# Fitting a minibinder to a Breznakiella SH3 domain-containing protein

The surface covered here includes two separate strands, one at the target's N-terminus and one rich in charged residues, with a loop region nearby. The target is an SH3 domain-containing protein from Breznakiella homolactica, possibly a single domain of it. All structures and outcomes below come from computation, with nothing measured.

Target sequence: MTVLFCSCDSRREESPVIPPVNYPLSRLSVGYGVVTASYIHVLAEPKSDAASMGYVRRGSIVEIMERRQVHRNGDSEPWVLIEGSYNGWLQEANIQIYDNESQAKTAAENLR

Starting binder, 65 residues: QPPDYDYEIIERPRREKVPGGERYFHTIIYIYYDKRGRPILIIIIIYDKFRGRLRVYIYIYIFNQ

In silico complex, binder last:
Amino acid sequence: MTVLFCSCDSRREESPVIPPVNYPLSRLSVGYGVVTASYIHVLAEPKSDAASMGYVRRGSIVEIMERRQVHRNGDSEPWVLIEGSYNGWLQEANIQIYDNESQAKTAAENLR
Amino acid sequence: QPPDYDYEIIERPRREKVPGGERYFHTIIYIYYDKRGRPILIIIIIYDKFRGRLRVYIYIYIFNQ
């Protein structure tokens, strides 16, 4: 096992960090989601055949605790781990992500 | 550039209120897998933002096969 350590200190908008996959810094703030699908299951695992923990409806606000992209055989499917009425996983395609709760509340009201 | 490898990207945001303001951590974990599903490369990037200053930590683990 080979371990490499790098620590950078920057006050500029342009970060010196270049990850192997070009990962845009605009994703540094993963905060709150508003469910945009009519009805979705909250799953125990980030896979389509996982057990359902419950479900959420359009306009529900959830806190995003983790985002996970799984790339397998050329296919990529982003999932989010949420905390809310139920805790568990849902596909990112079923939500819209906002930086803070105030923005999420406004967006949820507009879905009515 | 090897488009055939499987990989995962894991992002975990964290915000803390501490003396002096809010501290924001954002951890990104990138895991490449071999054809048998074993990790061959793990990259951990930690963004640590506090009081207008951004610090970036990068840890790279390479597994021999």
């Amino acid at each position: 096992m080979t371990v490499l350590f790098c620590s950078c200190d920057s006050r500029r908008e342009e970060s010196p960090v270049i990850p192997p996959v070009n990962y845009p810094l605009s994703r540094l703030s993963v905060g709150y989601g508003v469910v945009t699908a009519s009805y979705i299951h909250v799953l125990a695992e980030p896979k389509s055949d996982a057990a359902s923990m419950g479900y959420v409806r359009r306009g529900s606000i959830v806190e995003i605790m983790e985002r996970r992209q799984v790339h397998r055989n050329g296919d990529s499917e982003p999932w989010v781990l949420i905390e809310g009425s139920y805790n568990g996983w849902l596909q990112e395609a079923n939500i819209q992500i906002y930086d803070n709760e105030s923005q999420a509340k406004t967006a949820a009201e507009n879905l009515r | 550039q090897p488009p055939d490898y499987d990989y995962e990207i894991i992002e975990r945001p964290r915000r803390e209120k501490v003396p002096g303001g809010e501290r924001y951590f954002h951890t990104i974990i990138y895991i490449y897998y071999d054809k048998r599903g074993r990790p061959i490369l793990i990259i951990i990037i930690i963004y640590d933002k506090f009081r207008g200053r951004l610090r970036v930590y990068i840890y790279i683990y390479i597994f021999n096969q």

The binder's first strand pairs with target R67 to H71, and its fourth with target T2 to C8. Every replacement is in the binder, and each mutant is compared with the template, the best design so far.

## R14Y

What does an aromatic ring do at position 14 of the first strand?

Result: R14Y is predicted to be harmless. Neither side chain holds a steady target contact, though binder Y24 stops packing on target L28. The template stays.

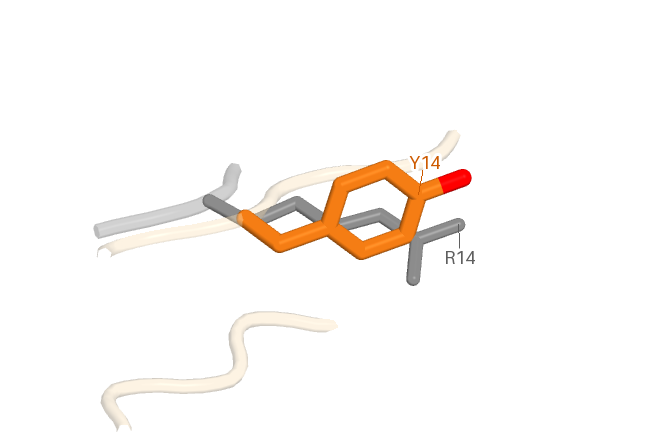
R14Y, with no target residue near enough to draw; close-ups show old side chains in gray, new ones in orange and target residues in blue. The close-ups each come from a single predicted structure, whose polar contacts are dashed; the text goes by what most predictions agree on, which may be fewer bonds.

## Y47V

How does the third strand take a smaller side chain?

Result: The predicted effect of Y47V is neutral. The pose shifts, and valine packs on target L28 where tyrosine packed on L25. One hydrophobic contact seems to substitute for another. The template is unchanged.

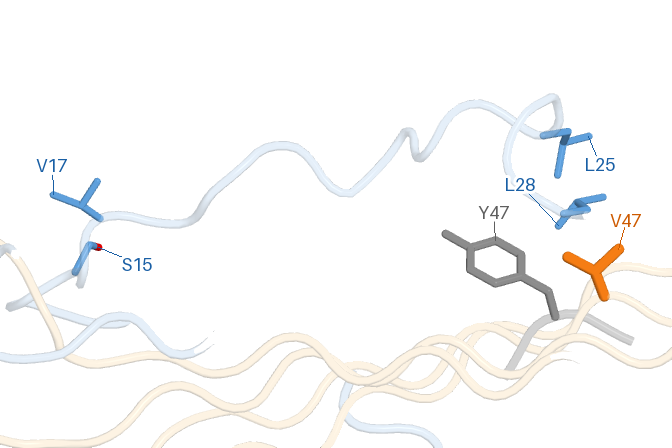
Y47V with target S15, V17, L25 and L28.

## G52A

What happens when the loop before the fourth strand gains a methyl group?

Result: G52A is predicted to be harmful and is dropped. Neither residue steadily touches the target, yet the pose moves and binder V56, I58 and I60 lose their backbone hydrogen bonds to target C8, C6 and L4. The loop may need glycine's flexibility.

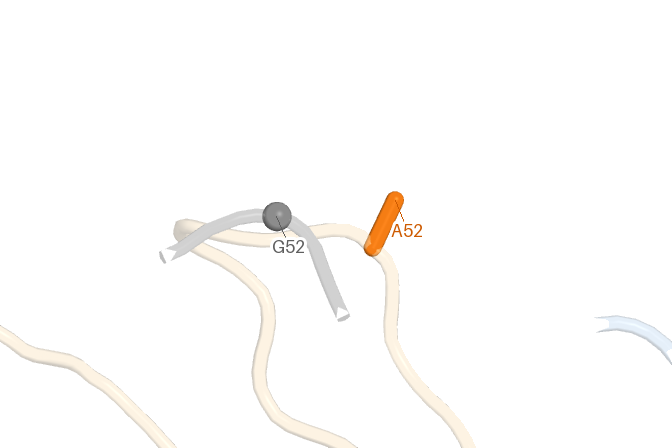
G52A, with no target residue close enough to draw.

## I10Y and Y57I

What if the first and fourth strands trade an isoleucine and a tyrosine?

Result: For I10Y with Y57I, the predicted effect is negative. Binder I10 packed on target E66 and R68, whereas tyrosine keeps only R68. Position 57 loses its packing on target S7, and the shifted fourth strand unpairs from target C6 and C8. Either replacement could be responsible, and neither is kept.

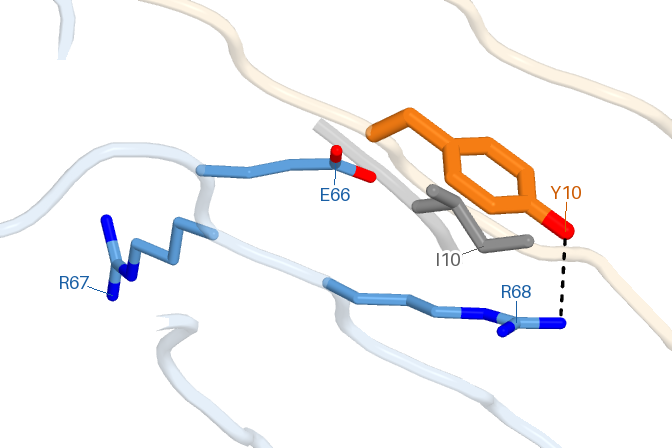
I10Y with target E66, R67 and R68.

## P13R and E16Q

How does the first strand respond to losing a proline and an acid?

Result: P13R with E16Q is predicted to be very helpful. Binder P13 only grazed target V30 and M65. In the shifted pose, R13 pairs backbones with target L28, packs on L28 and V30, and hydrogen-bonds to the S29 backbone. Where E16 had no steady contact, Q16 packs on target P19, Y23 and L25 and bonds to the Y23 backbone. Binder R15 also pairs with target S26.

Proline lacks a backbone NH, so removing it plausibly lets strand pairing extend, although the two replacements share the credit. This mutant becomes the template.

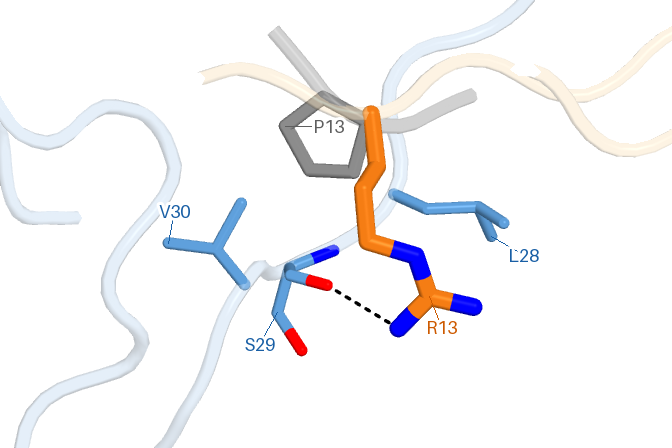
P13R with target L28, S29 and V30, the old binder overlaid on the new pose.

## Y61S

What comes of trimming a fourth-strand ring to serine?

Result: Y61S has a strongly negative predicted effect and is discarded. Tyrosine packed on target V3, while serine only brushes M1 and T2. The pose moves, and binder R13 and R15 unpair from target L28 and S26. Packing at this end may steady the wider interface.

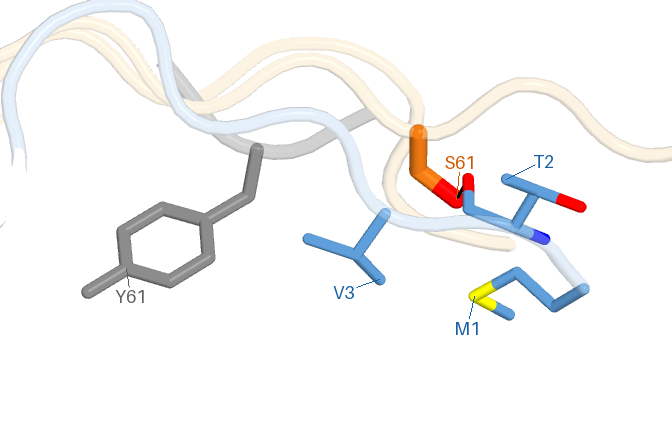
Y61S with target M1, T2 and V3, the old binder overlaid on the new pose.

## Y59K and Y61H

How do lysine and histidine compare with these two tyrosines?

Result: Together, Y59K and Y61H are predicted to be harmless. Position 59 still packs on target F5, and 61 on target V3. Lysine's long chain and histidine's ring probably supply enough surface, which serine at 61 did not. The template stands.

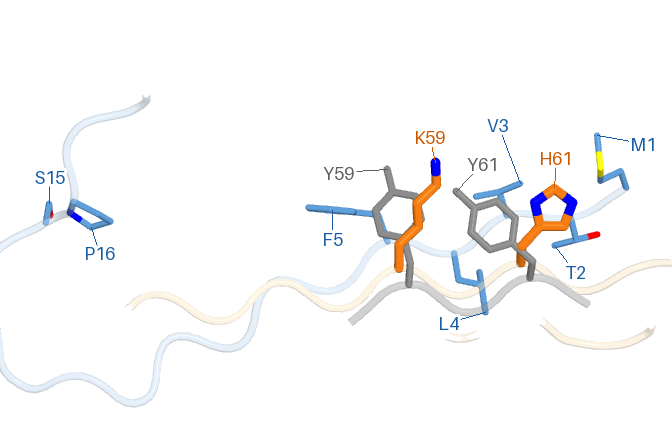
Y59K and Y61H with target M1 to F5, S15 and P16.

## K17E

What does reversing a first-strand charge do?

Result: K17E is predicted to be neutral and is not adopted. Both residues merely skim target Y23 and P24. Binder R55 loses a salt bridge to target D9, at no evident cost.

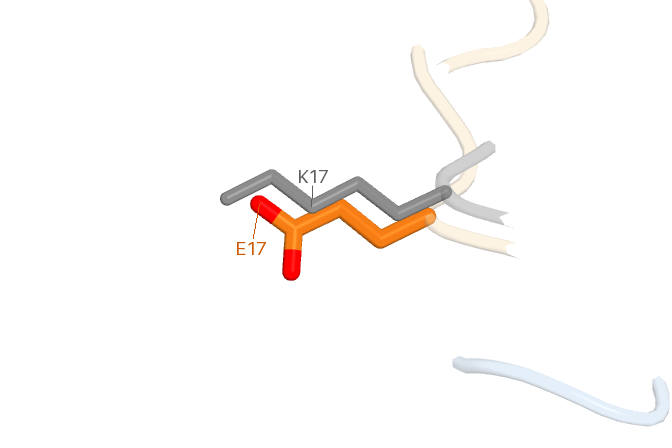
K17E, with no target residue within drawing distance.

## E11R and I62R

How do arginines fare in both pairing strands?

Result: E11R with I62R is predicted to be very harmful, and no reliable pose emerges. Binder E11 paired with and packed on target R67, while I62 paired with target T2. An arginine facing R67 could be repelled, but the cause is not isolated. Both are rejected.

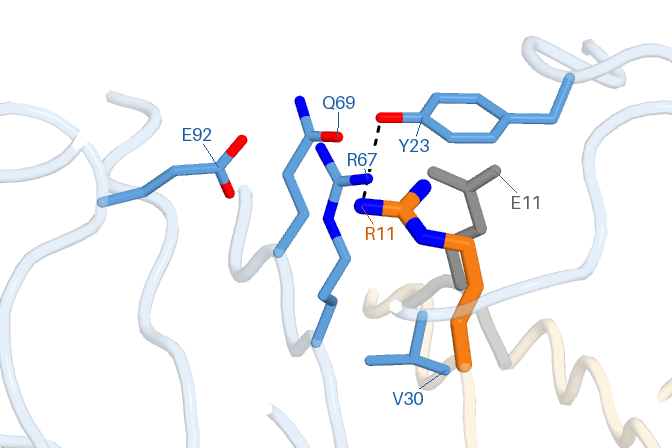
E11R with target Y23, V30, R67, Q69 and E92.

## Q16D

What follows from a short acid at position 16?

Result: The predicted effect of Q16D is strongly negative. Glutamine's packing on target P19, Y23 and L25 disappears, along with its bond to the Y23 backbone. The pose shifts, and binder R13 and R15 unpair from the target. Glutamate also lacked steady contact here, suggesting that this largely nonpolar patch prefers a neutral amide that can donate hydrogen bonds. Q16 stays.

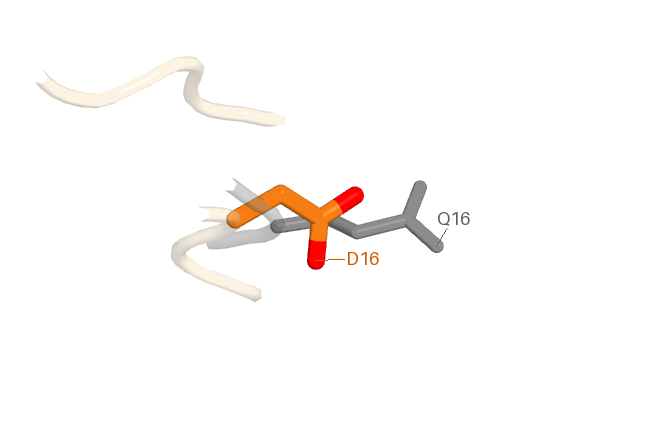
Q16D, the old binder overlaid on the new pose, with no target residue near enough to draw.

## F63L

How does leucine compare with phenylalanine at the fourth strand's end?

Result: F63L is predicted to be harmless. Both pack on target M1, so a ring appears unnecessary. Binder R15 loses a hydrogen bond to target S26, and the template is retained.

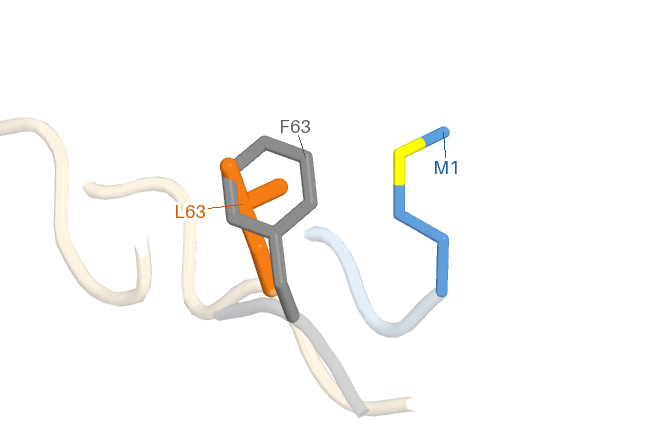
F63L with target M1.

## I60F and Y61F

What do adjacent phenylalanines do in the fourth strand?

Result: I60F with Y61F is predicted to be very harmful and is set aside. Position 60 still pairs with target L4, and 61 packs on target M1 as well as V3. Yet the pose shifts, binder R13 and R15 lose their hold on target L28, and binder R53 nears the like-charged target R11. The local contacts do not explain this.

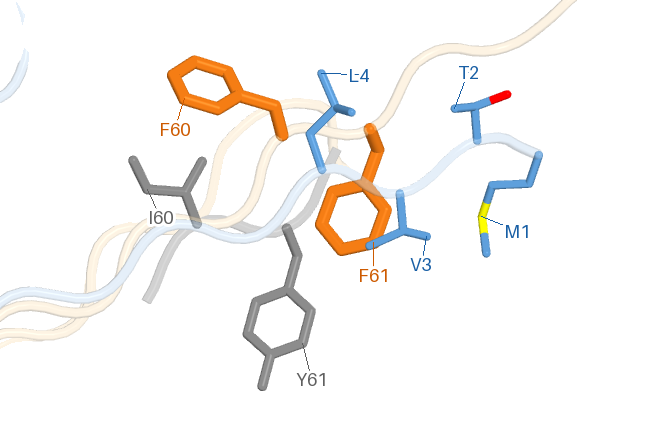
I60F and Y61F with target M1 to L4, the old binder overlaid on the new pose.

## Y7F and E8Y

What if the first strand loses a hydroxyl and swaps an acid for a ring?

Result: Y7F with E8Y gives a strongly negative predicted effect, leaving no dependable pose. Binder Y7 paired with and packed on target H71, while E8 packed on target V70 and formed a salt bridge with R72. Losing that charge is a plausible but unisolated cause. Neither replacement carries forward.

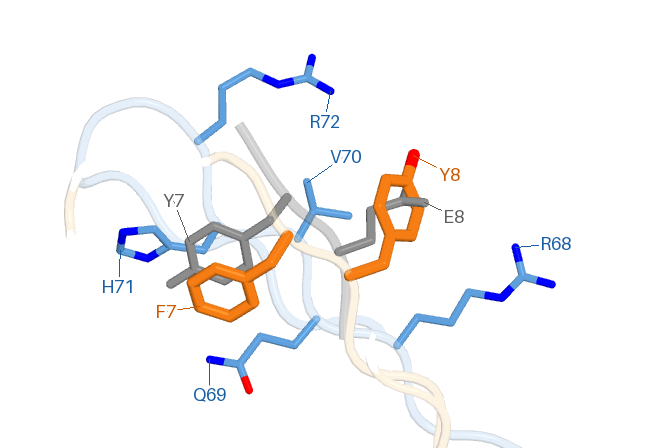
Y7F and E8Y with target R68 to R72.

## R14Y

What does tyrosine do at position 14 with R13 and Q16 present?

Result: Here R14Y is predicted to be helpful. In this template arginine packs on target L25 and R27, and tyrosine adds S26. The ring may pack better while removing a positive charge beside target R27. The same replacement was neutral earlier, probably because the position had no steady target contact then. This mutant is the new template.

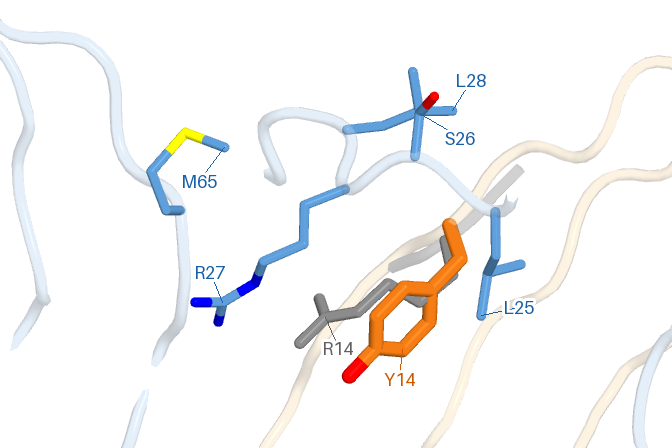
R14Y with target L25 to L28 and M65.

## D6Q and I60L

What comes of a loop amide and a differently branched fourth-strand residue?

Result: D6Q with I60L is predicted to be harmful and is dropped. Position 6 still packs on target R72 but loses its bond to the N73 backbone. Binder D4 and E8 lose their hydrogen bond to target H71 and salt bridge to R72, respectively. Position 60 unpairs from target L4, so the blame cannot be divided.

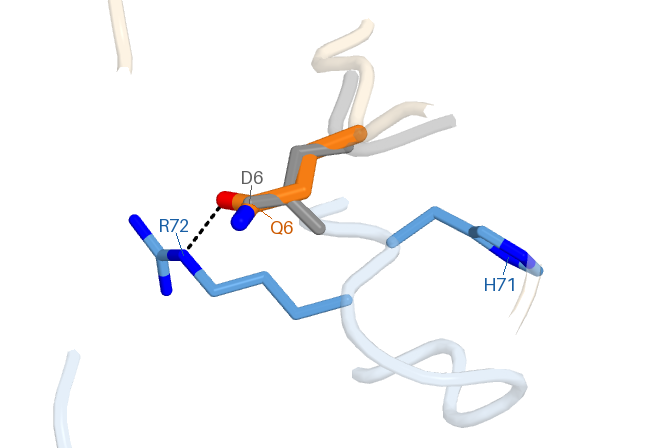
D6Q with target H71 and R72, the old binder overlaid on the new pose.

## I60E and F63I

How does the fourth strand take an acid and one less ring?

Result: The predicted effect of I60E with F63I is neutral. E60 gives up pairing with target L4, and I63 loses the packing on target M1. Binder I58, Y59 and Y61 also lose contacts. Why this costs so little is unclear. The template remains.

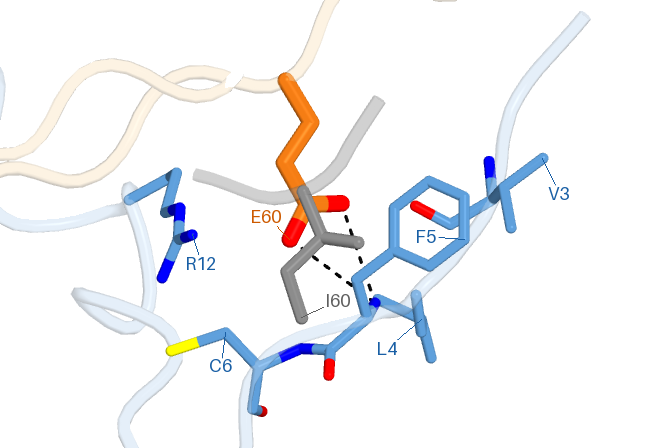
I60E with target V3 to C6 and R12.

## Y14N and P19R

What do an amide at 14 and an arginine in the following loop do?

Result: Y14N with P19R is predicted to be harmful. Binder Y14 packed on target L25, S26 and R27, and P19 on target Y23, but their replacements make only glancing contact. Lost packing at either site could account for it, and neither is kept.

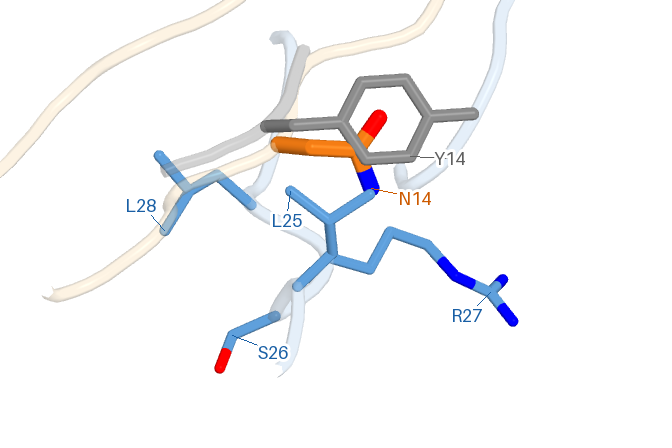
Y14N with target L25 to L28.

## What this target wants

The best design carries P13R, R14Y and E16Q. It is predicted to be far better than the start, with a confidently modelled interface.

Final sequence: QPPDYDYEIIERRYRQKVPGGERYFHTIIYIYYDKRGRPILIIIIIYDKFRGRLRVYIYIYIFNQ

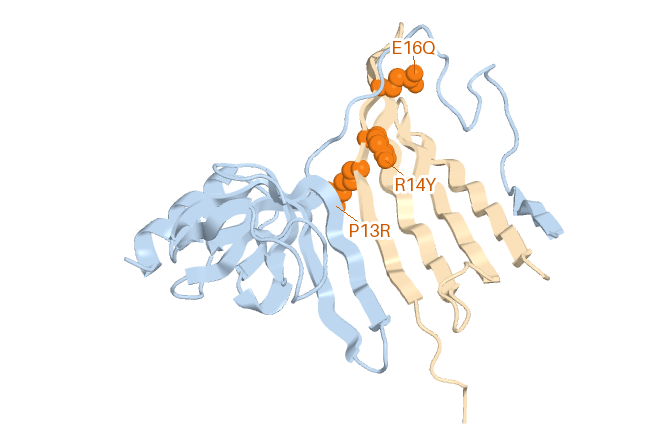
The final complex, with the target pale blue, the binder pale orange and side chains changed from the start as orange spheres.

The predictions favor a long first strand that pairs with target R67 to H71 and continues, through binder R13 and R15, onto target L28 and S26. They favor a non-proline residue at binder position 13, tyrosine at 14 and glutamine at 16 against target Y23 and L25. Binder D6, E8 and E11 appear to suit the arginine-rich target strand and its adjoining loop, though each was replaced only alongside another residue.

On the fourth strand, binder I58, I60 and I62 pair with the target's N-terminus, although some loss of pairing is tolerated. Positions 59, 61 and 63 accept varied side chains, with 61 apparently needing enough bulk to reach target V3.

The predictions argue against aspartate at binder position 16, serine at 61, alanine at 52 and paired phenylalanines at 60 and 61. More tentatively, they discourage removing the acids that face the target's arginines.